An arginine sits at the centre of this site, on a target helix whose other exposed side chains are largely greasy or neutral. In the starting model, three neighbouring side chains of the binder converge on it, two of them acidic. Around it lie a hydrophobic patch, a lysine nearer one end, and a methionine and a tyrosine from the target's first residues. The target is a stretch of kinesin light chain, the part of the kinesin-1 motor that helps it recognise cargo. The binder is a 64-residue helical miniprotein.

Target sequence: MYNLASTYRNQGRWKEAEELDMKVMETRKQVLGPEHPSTLNGMHNLAYTLKQLGKIPDALTLIKKCADLRNKVLGLDHPDAISSSNALSDWETAVSHLLENQKQTTNFSGHPSSPANAHSCRSSN

Starting binder sequence: MSEKEIAQAVFKKLIEDFRKKNPGKPVTEERKEKIVDAVTVFIVLMEKGEDYDDALSKVREALN

Modelled complex:
């Protein structure tokens, strides 16, 4: 059961995943603390679920907070910190492309331009 | 008891379960995360009105 949110995501059940992702993140915060790496993993997962639900402003806000905290707690070179920062950059780029396509009379608008993992994470240690 | 206090109490109980089954083994960060997620399930079950002992039994079984 503890991987149920992941199972919901893999099945495309994003609304059920959102409810569980929020509860997982909140319980981790209550038990482990707001800056604990596992809490930050919960923030990243929730942000991804929000993005898939099309809740883009909320997803961007949460992934930015997650990336900032991961940079502070884990360091800029940690793979998880890089992962969140890359997701933020990729999602901002996708939104910018979507807005430009809508501006250009939208007969052929608007998928995200690329997967978030266009760059391999480099170890900094 | 607040939800935070309940979550912390159940976490401690499930950690003790692990230590009794695995004497001498450290509680890794991966194990802590699994146990906290089981606490999440416990909280959800309680919110849906399940009995404390039934909810605890279910999460104990899932951690096995």
């Amino acid at each position: 059961m503890y991987n149920l949110a992941s199972t919901y995501r893999n099945q495309g059940r994003w609304k059920e995943a959102e409810e569980l992702d929020m509860k997982v993140m909140e319980t981790r915060k209550q038990v482990l603390g707001p800056e604990h790496p596992s809490t930050l993993n919960g923030m990243h997962n929730l942000a991804y679920t929000l993005k898939q639900l099309g809740k883009i402003p909320d997803a961007l806000t949460l992934i930015k907070k997650c990336a900032d905290l991961r940079n502070k707690v884990l360091g800029l070179d940690h793979p998880d910190a890089i992962s969140s920062s890359n997701a933020l950059s990729d999602w901002e780029t996708a939104v910018s492309h979507l807005l430009e396509n809508q501006k250009q009379t939208t007969n052929f608008s608007g998928h995200p331009s690329s997967p978030a993992n266009a760059h391999s994470c480099r170890s900094s240690n | 008891m607040s939800e935070k206090e309940i979550a912390q109490a159940v976490f401690k109980k499930l950690i003790e379960d692990f230590r009794k089954k695995n004497p001498g083994k450290p509680v890794t960060e991966e194990r802590k995360e699994k146990i906290v997620d089981a606490v999440t399930v416990f909280i959800v079950l309680m919110e849906k009105g399940e009995d404390y002992d039934d909810a605890l039994s279910k999460v104990r079984e899932a951690l096995n």

Every structure and every effect on binding described here was computed; none was measured.

The arginine is the target's Arg28, met by the binder's Glu33, Val36 and Asp37, all on helix 2. Helix 1 supplies Phe11, against the target's Val31 and Leu32, and Gln8, whose side chain hydrogen-bonds to the backbone of Gln30. Each variant below was compared with the running best, which at first was the starting design.

### Variant 1: p.Glu3Gln with p.Asp37Gly

Two acidic residues of the binder were neutralised together. Glu3, on helix 1, formed a salt bridge with the target's Lys23; Asp37, on helix 2, paired with Arg28 and lay against Tyr2. The modelled interface deteriorated severely, and the running best was kept. The model no longer placed the binder with confidence, so no new contacts can be read. Losing two negative charges facing basic residues probably hurt, but the pair does not show which loss mattered more.

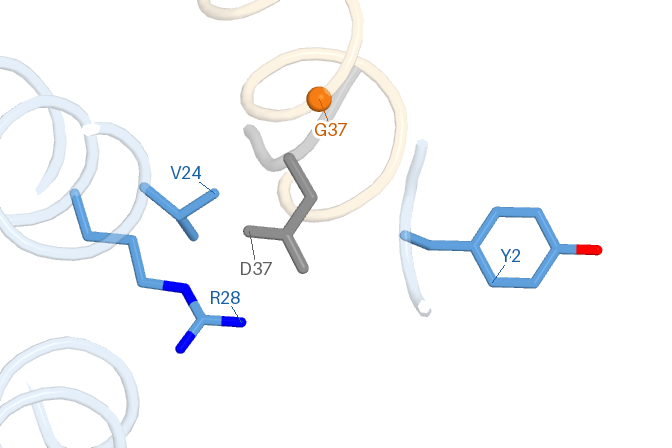
Binder edit p.Asp37Gly, old side chain gray and new residue orange, with the target's Tyr2, Val24 and Arg28 in blue. Dashes in these pictures mark polar contacts in a single prediction; only those that persist from model to model count as bonds in the text.

### Variant 2: p.Lys4Ala

Lys4, on helix 1 of the binder, rested against the target's Gln30. The edit cut its long, charged side chain back to a methyl group. Predicted affinity was essentially unchanged, and the running best stayed as it was. Ala4 still touched Gln30, which suggests that this contact asks for neither length nor charge.

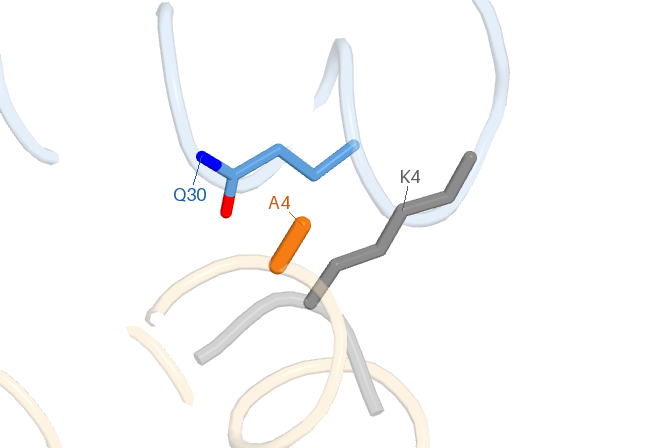
Binder edit p.Lys4Ala beside the target's Gln30.

### Variant 3: p.Glu3Lys

Here Glu3 was edited alone, and its charge reversed. The original residue made the salt bridge with the target's Lys23. The modelled interface held about level, so the edit was not carried forward. Lys3 had no steady partner on the target, as expected for a positive side chain near Lys23. The lost bridge therefore seems to have contributed little, which makes p.Asp37Gly the likelier culprit in the first variant, though glutamine at position 3 was never tried alone.

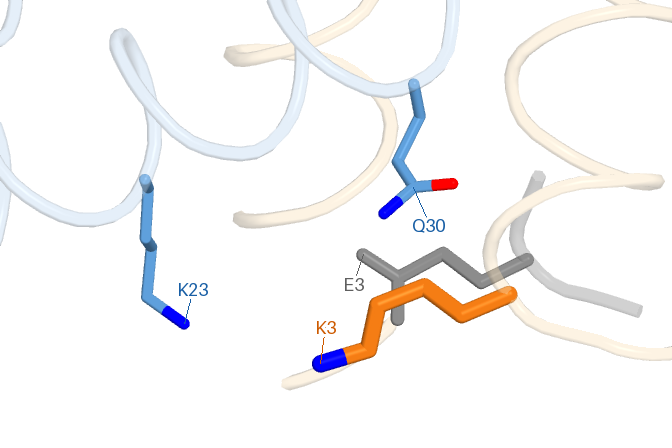
Binder edit p.Glu3Lys near the target's Lys23 and Gln30.

### Variant 4: p.Gln8Thr with p.Val36Ile

The first edit shortened Gln8, whose side chain hydrogen-bonded to the backbone of the target's Gln30. The second enlarged Val36, which nestled among Thr27, Arg28, Val31 and Leu32. Together they were expected to reduce affinity greatly, and the running best was retained. No trustworthy placement emerged. Threonine may be too short to replace glutamine's hydrogen bond, and isoleucine may be too bulky for its site; the paired edit cannot separate the two.

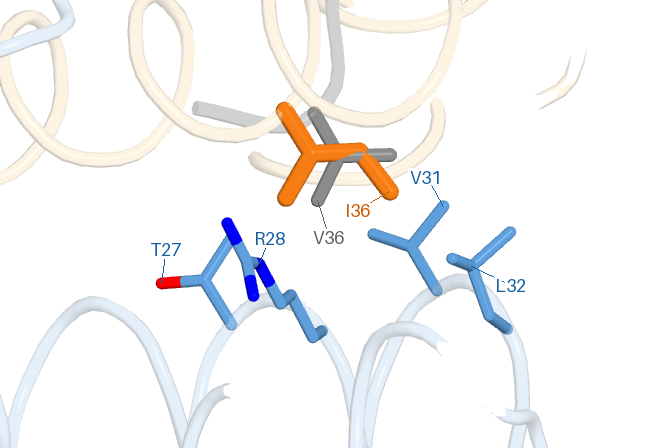
Binder edit p.Val36Ile among the target's Thr27, Arg28, Val31 and Leu32.

### Variant 5: p.Glu47Asp

Glu47, on helix 2 of the binder, formed a second salt bridge with the target's Lys23. The edit kept the negative charge on a side chain one carbon shorter. The prediction barely moved, and the running best stood. Asp47 preserved the salt bridge, so the charge appears to matter more than the exact length.

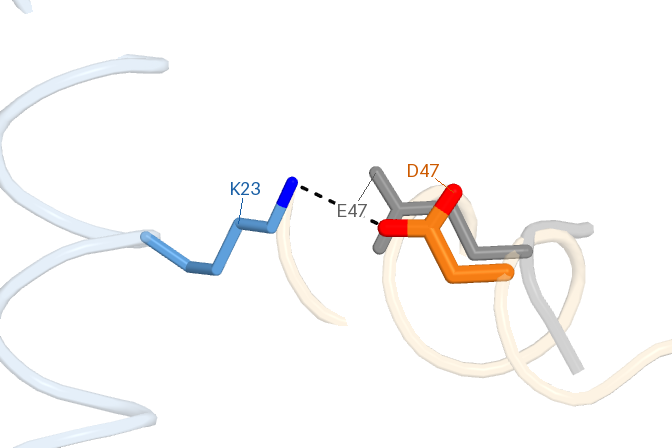
Binder edit p.Glu47Asp facing the target's Lys23.

### Variant 6: p.Phe11Leu with p.Ala62Leu

Phe11, on helix 1, covered the target's Val31 and Leu32, while Ala62, on helix 3, only grazed Tyr2. Both became leucine. The modelled interface deteriorated drastically; neither edit was kept. The binder's position became uncertain, leaving no contacts to compare. Loss of the aromatic ring is a plausible cause, but the added bulk at position 62 could also have contributed.

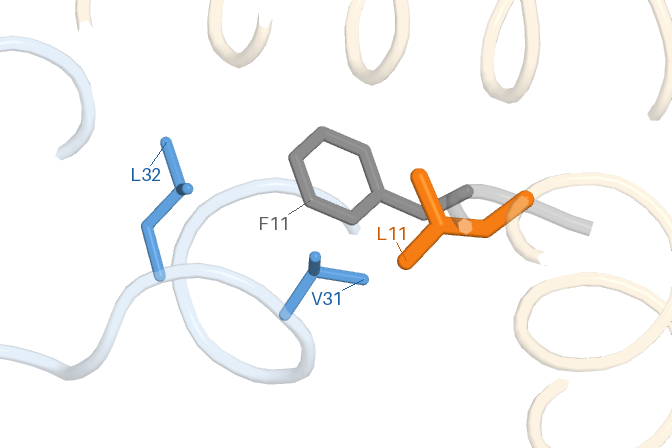
Binder edit p.Phe11Leu against the target's Val31 and Leu32.

### Variant 7: p.Lys4Asn with p.Glu33Lys

Lys4 touched the target's Gln30. Glu33, on helix 2, did more: it formed a salt bridge with Arg28 and a hydrogen bond with Ser38, and packed against both. This pair was expected to reduce affinity sharply, and the running best remained in place. Again the model gave no dependable pose. Since removing the Lys4 side chain had cost nothing, the likelier problem is a lysine at position 33, its positive charge set near that of Arg28.

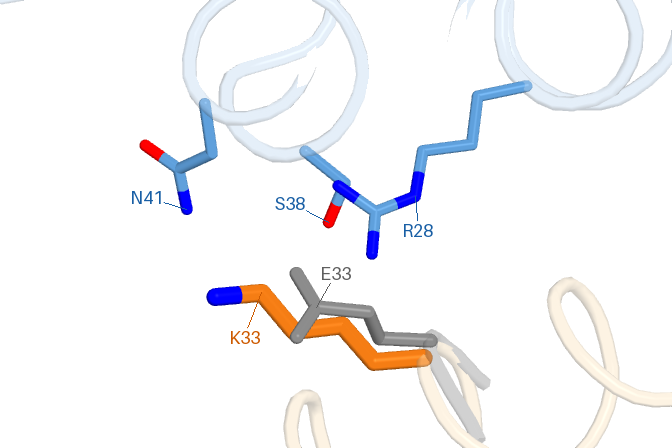
Binder edit p.Glu33Lys, laid onto the earlier design's pose, with the target's Arg28, Ser38 and Asn41.

### Variant 8: p.Glu33Val

The same Glu33, with its links to the target's Arg28 and Ser38, was now replaced by a small, uncharged, hydrophobic residue. The modelled interface improved, and this variant became the running best. Val33 kept only its packing against Ser38; the salt bridge and hydrogen bond were gone. The listed contacts do not explain a gain, though valine at least avoids the like charges that lysine would bring to Arg28.

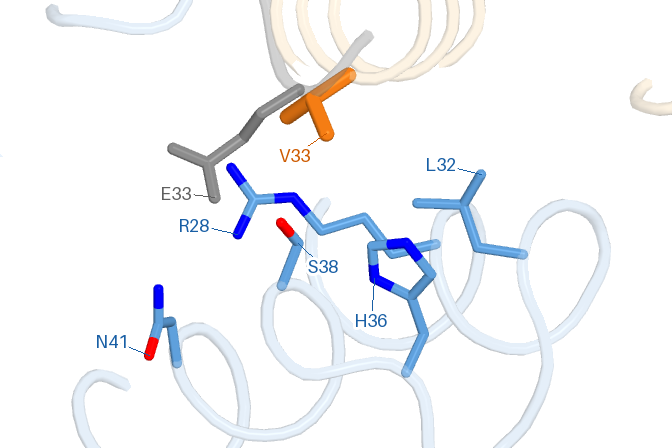
Binder edit p.Glu33Val with the target's Arg28, Leu32, His36, Ser38 and Asn41.

### Variant 9: p.Phe11Leu

With Val33 in place, Phe11 was tested by itself. In this model it lay against the target's Val31. The exchange for leucine was expected to reduce affinity greatly, and the running best was unchanged. Leu11 still met Val31, and Ala62 gained contact with Met1, but Gln8 lost its hydrogen bond to the backbone of Gln30. The likely reason is that leucine lacks the broad aromatic face of phenylalanine.

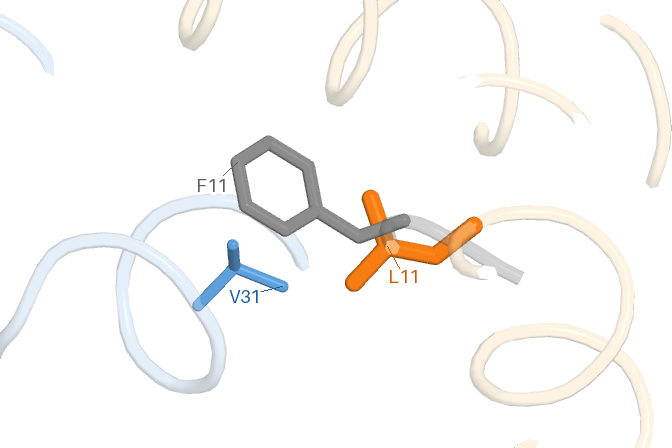
Binder edit p.Phe11Leu beside the target's Val31.

### Variant 10: p.Val36Ala

Val36 sat in the middle of helix 2, touching the target's Thr27, Arg28, Val31 and Leu32. Alanine removed most of that side chain. The modelled interface improved, and the edit was carried forward. Ala36 itself touched only Leu32, while the binder's Phe11 regained contact with that same leucine. A smaller residue here may leave more room for the neighbouring aromatic ring.

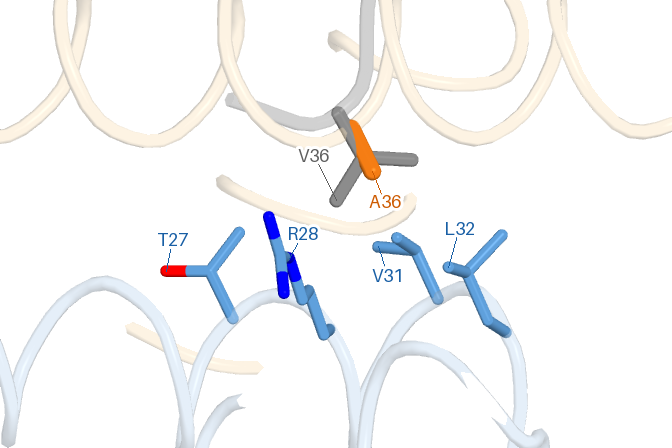
Binder edit p.Val36Ala among the target's Thr27, Arg28, Val31 and Leu32.

### Variant 11: p.Val41Arg with p.Glu61Lys

Val41, on helix 2, packed against the target's Met1; Glu61, on helix 3, had no steady contact. Both were replaced by basic residues. Together they were expected to enhance affinity, and the double variant became the running best. Arg41 still packed against Met1, now joined by the binder's Thr40, whereas Lys61 touched nothing steadily. Arginine's longer side chain may suit the flexible methionine, but the share owed to each edit is unknown.

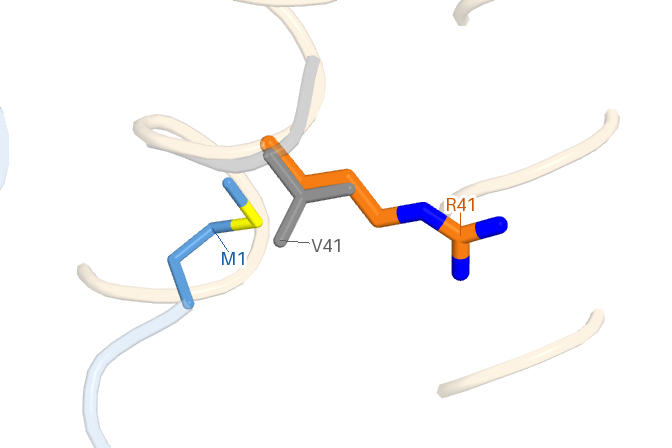
Binder edit p.Val41Arg beside the target's Met1.

### Variant 12: p.Lys32Arg with p.Glu47Asp

Lys32, on helix 2, made only marginal contact with the target's Leu32, and Glu47 held its salt bridge with Lys23. Both edits conserved charge. Predicted affinity stayed about where it was, and the running best was not replaced. Arg32 packed more fully against Leu32, Asp47 kept the bridge, and Glu29 of the binder came to rest against His36. With the charges preserved, a small effect is unsurprising.

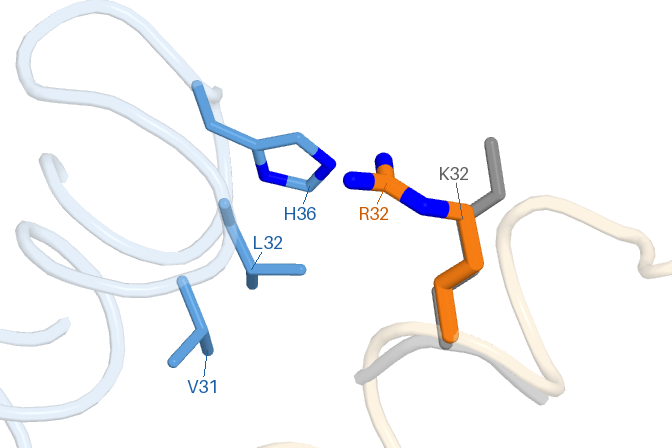
Binder edit p.Lys32Arg near the target's Val31, Leu32 and His36.

### Variant 13: p.Lys32Arg

The first of those edits was then made alone, at a residue that merely brushed the target's Leu32. The result was neutral, and lysine stayed in the running best. Arg32 again packed against Leu32, but the extra contact brought no predicted benefit, perhaps because a charged side chain gains little from a greasy partner.

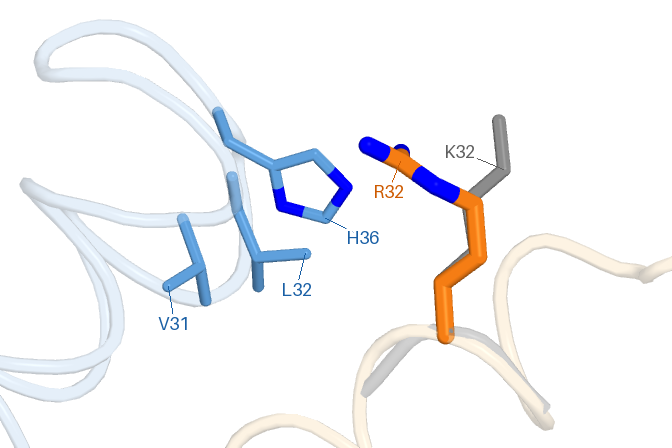
Binder edit p.Lys32Arg, made alone, with the target's Val31, Leu32 and His36.

### Variant 14: p.Glu47Asp

The other half of the pair followed, again at the residue bridged to the target's Lys23. The modelled interface neither gained nor lost appreciably, so glutamate remained. Asp47 maintained the salt bridge, as it had in the original background, consistent with a need for negative charge rather than a particular length.

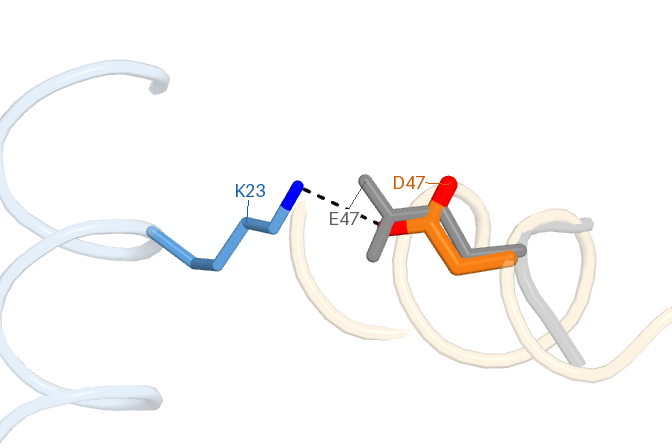
Binder edit p.Glu47Asp, made alone, facing the target's Lys23.

### Variant 15: p.Ala36Tyr with p.Arg41Val

Ala36 touched the target's Leu32, and Arg41 packed against Met1. One edit introduced a large aromatic residue; the other restored the original valine. The modelled interface deteriorated severely, and the running best held. No confident placement survived. Because valine at 41 had been tolerated in earlier designs, tyrosine's bulk at 36 is the stronger suspect, though the edits were not separated.

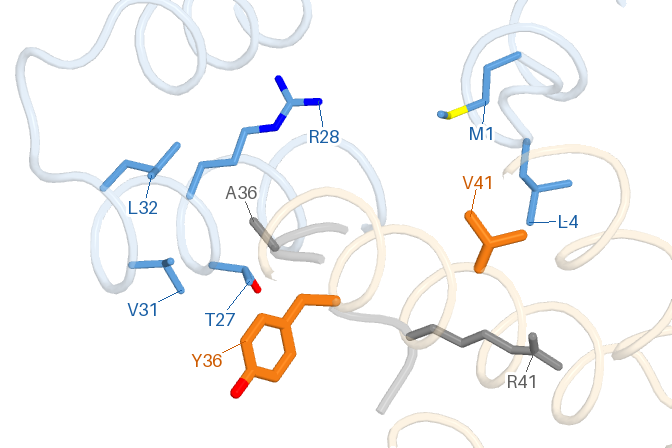
Binder edits p.Ala36Tyr and p.Arg41Val with the target's Met1, Leu4, Thr27, Arg28, Val31 and Leu32.

### Variant 16: p.Pro23Gly

Pro23 lay in a loop of the binder, without steady contact with the target. Glycine replaced this rigid residue with a flexible one. Predicted affinity was much the same, and proline was retained. Gly23 made no steady contact either, in keeping with a position remote from the interface.

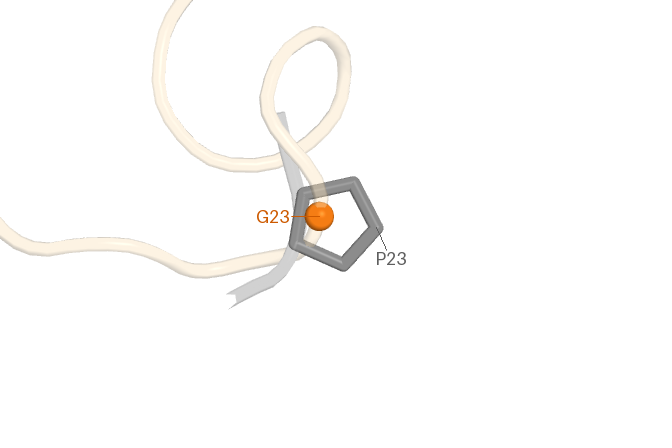
Binder edit p.Pro23Gly in its loop, with no target residue close enough to be drawn.

### Variant 17: p.Thr40Gln with p.Arg41Asn

Thr40 packed against the target's Met1, Lys23, Val24 and Thr27, and its neighbour Arg41 against Met1. Both edits gave polar, uncharged amides. They were expected to reduce affinity greatly, and the running best was kept. Gln40 lost Met1, Asn41 had no steady contact, and the binder's Glu3 and Val44 lost Lys23 and Met1 respectively. Asparagine is probably too short to replace arginine here, but the blame cannot be divided.

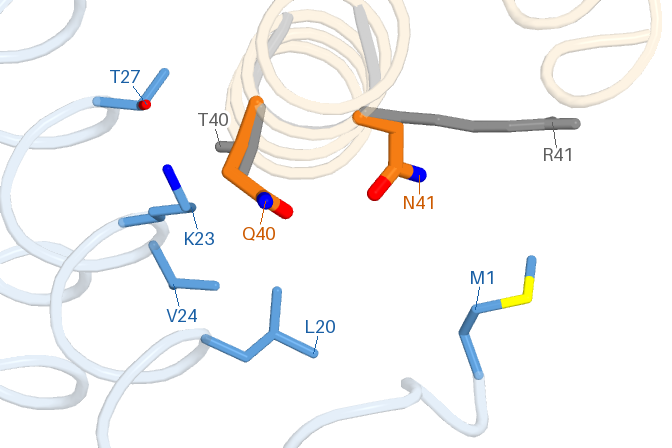
Binder edits p.Thr40Gln and p.Arg41Asn with the target's Met1, Leu20, Lys23, Val24 and Thr27.

### The final design and its lessons

The best design overall was the one from variant 11, carrying p.Glu33Val, p.Val36Ala, p.Val41Arg and p.Glu61Lys. Its modelled interface was confident and ranked far better than the start.

Final binder sequence: MSEKEIAQAVFKKLIEDFRKKNPGKPVTEERKVKIADAVTRFIVLMEKGEDYDDALSKVRKALN

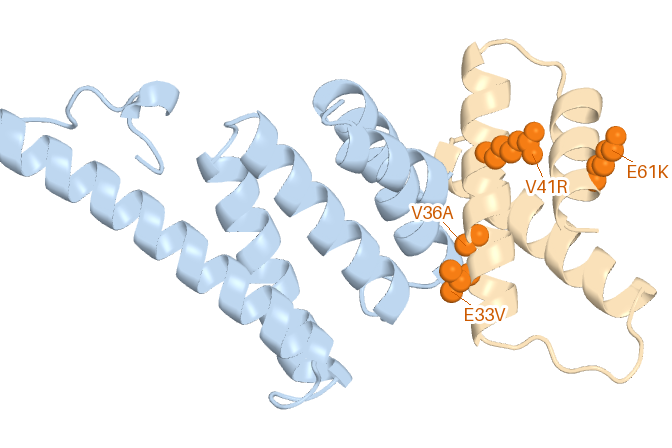
The whole final complex, target pale blue and binder pale orange, with the side chains changed from the start as orange spheres.

The predictions favor an aromatic residue at binder position 11, against the target's Val31 and Leu32; leucine was costly even alone. Beside it, position 36 favors a small side chain. Alanine surpassed valine, while isoleucine and tyrosine appeared only in failed pairs, so the warning against bulk is strong but not isolated.

At position 33, valine is favored over glutamate despite making fewer contacts, and lysine is best avoided near Arg28, with the caveat that it was tested only in a pair. Asp37, still bridged to Arg28 and touching Tyr2, is worth keeping, as its removal was seen only in a damaging double edit. The same caution applies to Gln8 and its hydrogen bond to the backbone of Gln30.

Around the target's Met1, arginine at 41 beside threonine at 40 is the favored arrangement, although neither was tested singly. Near Lys23, a negative charge at 47 can sit on glutamate or aspartate, while position 3 tolerates even lysine. Positions 4, 23 and 32 accepted the single changes tried, and are better places for adjusting other properties than for seeking affinity.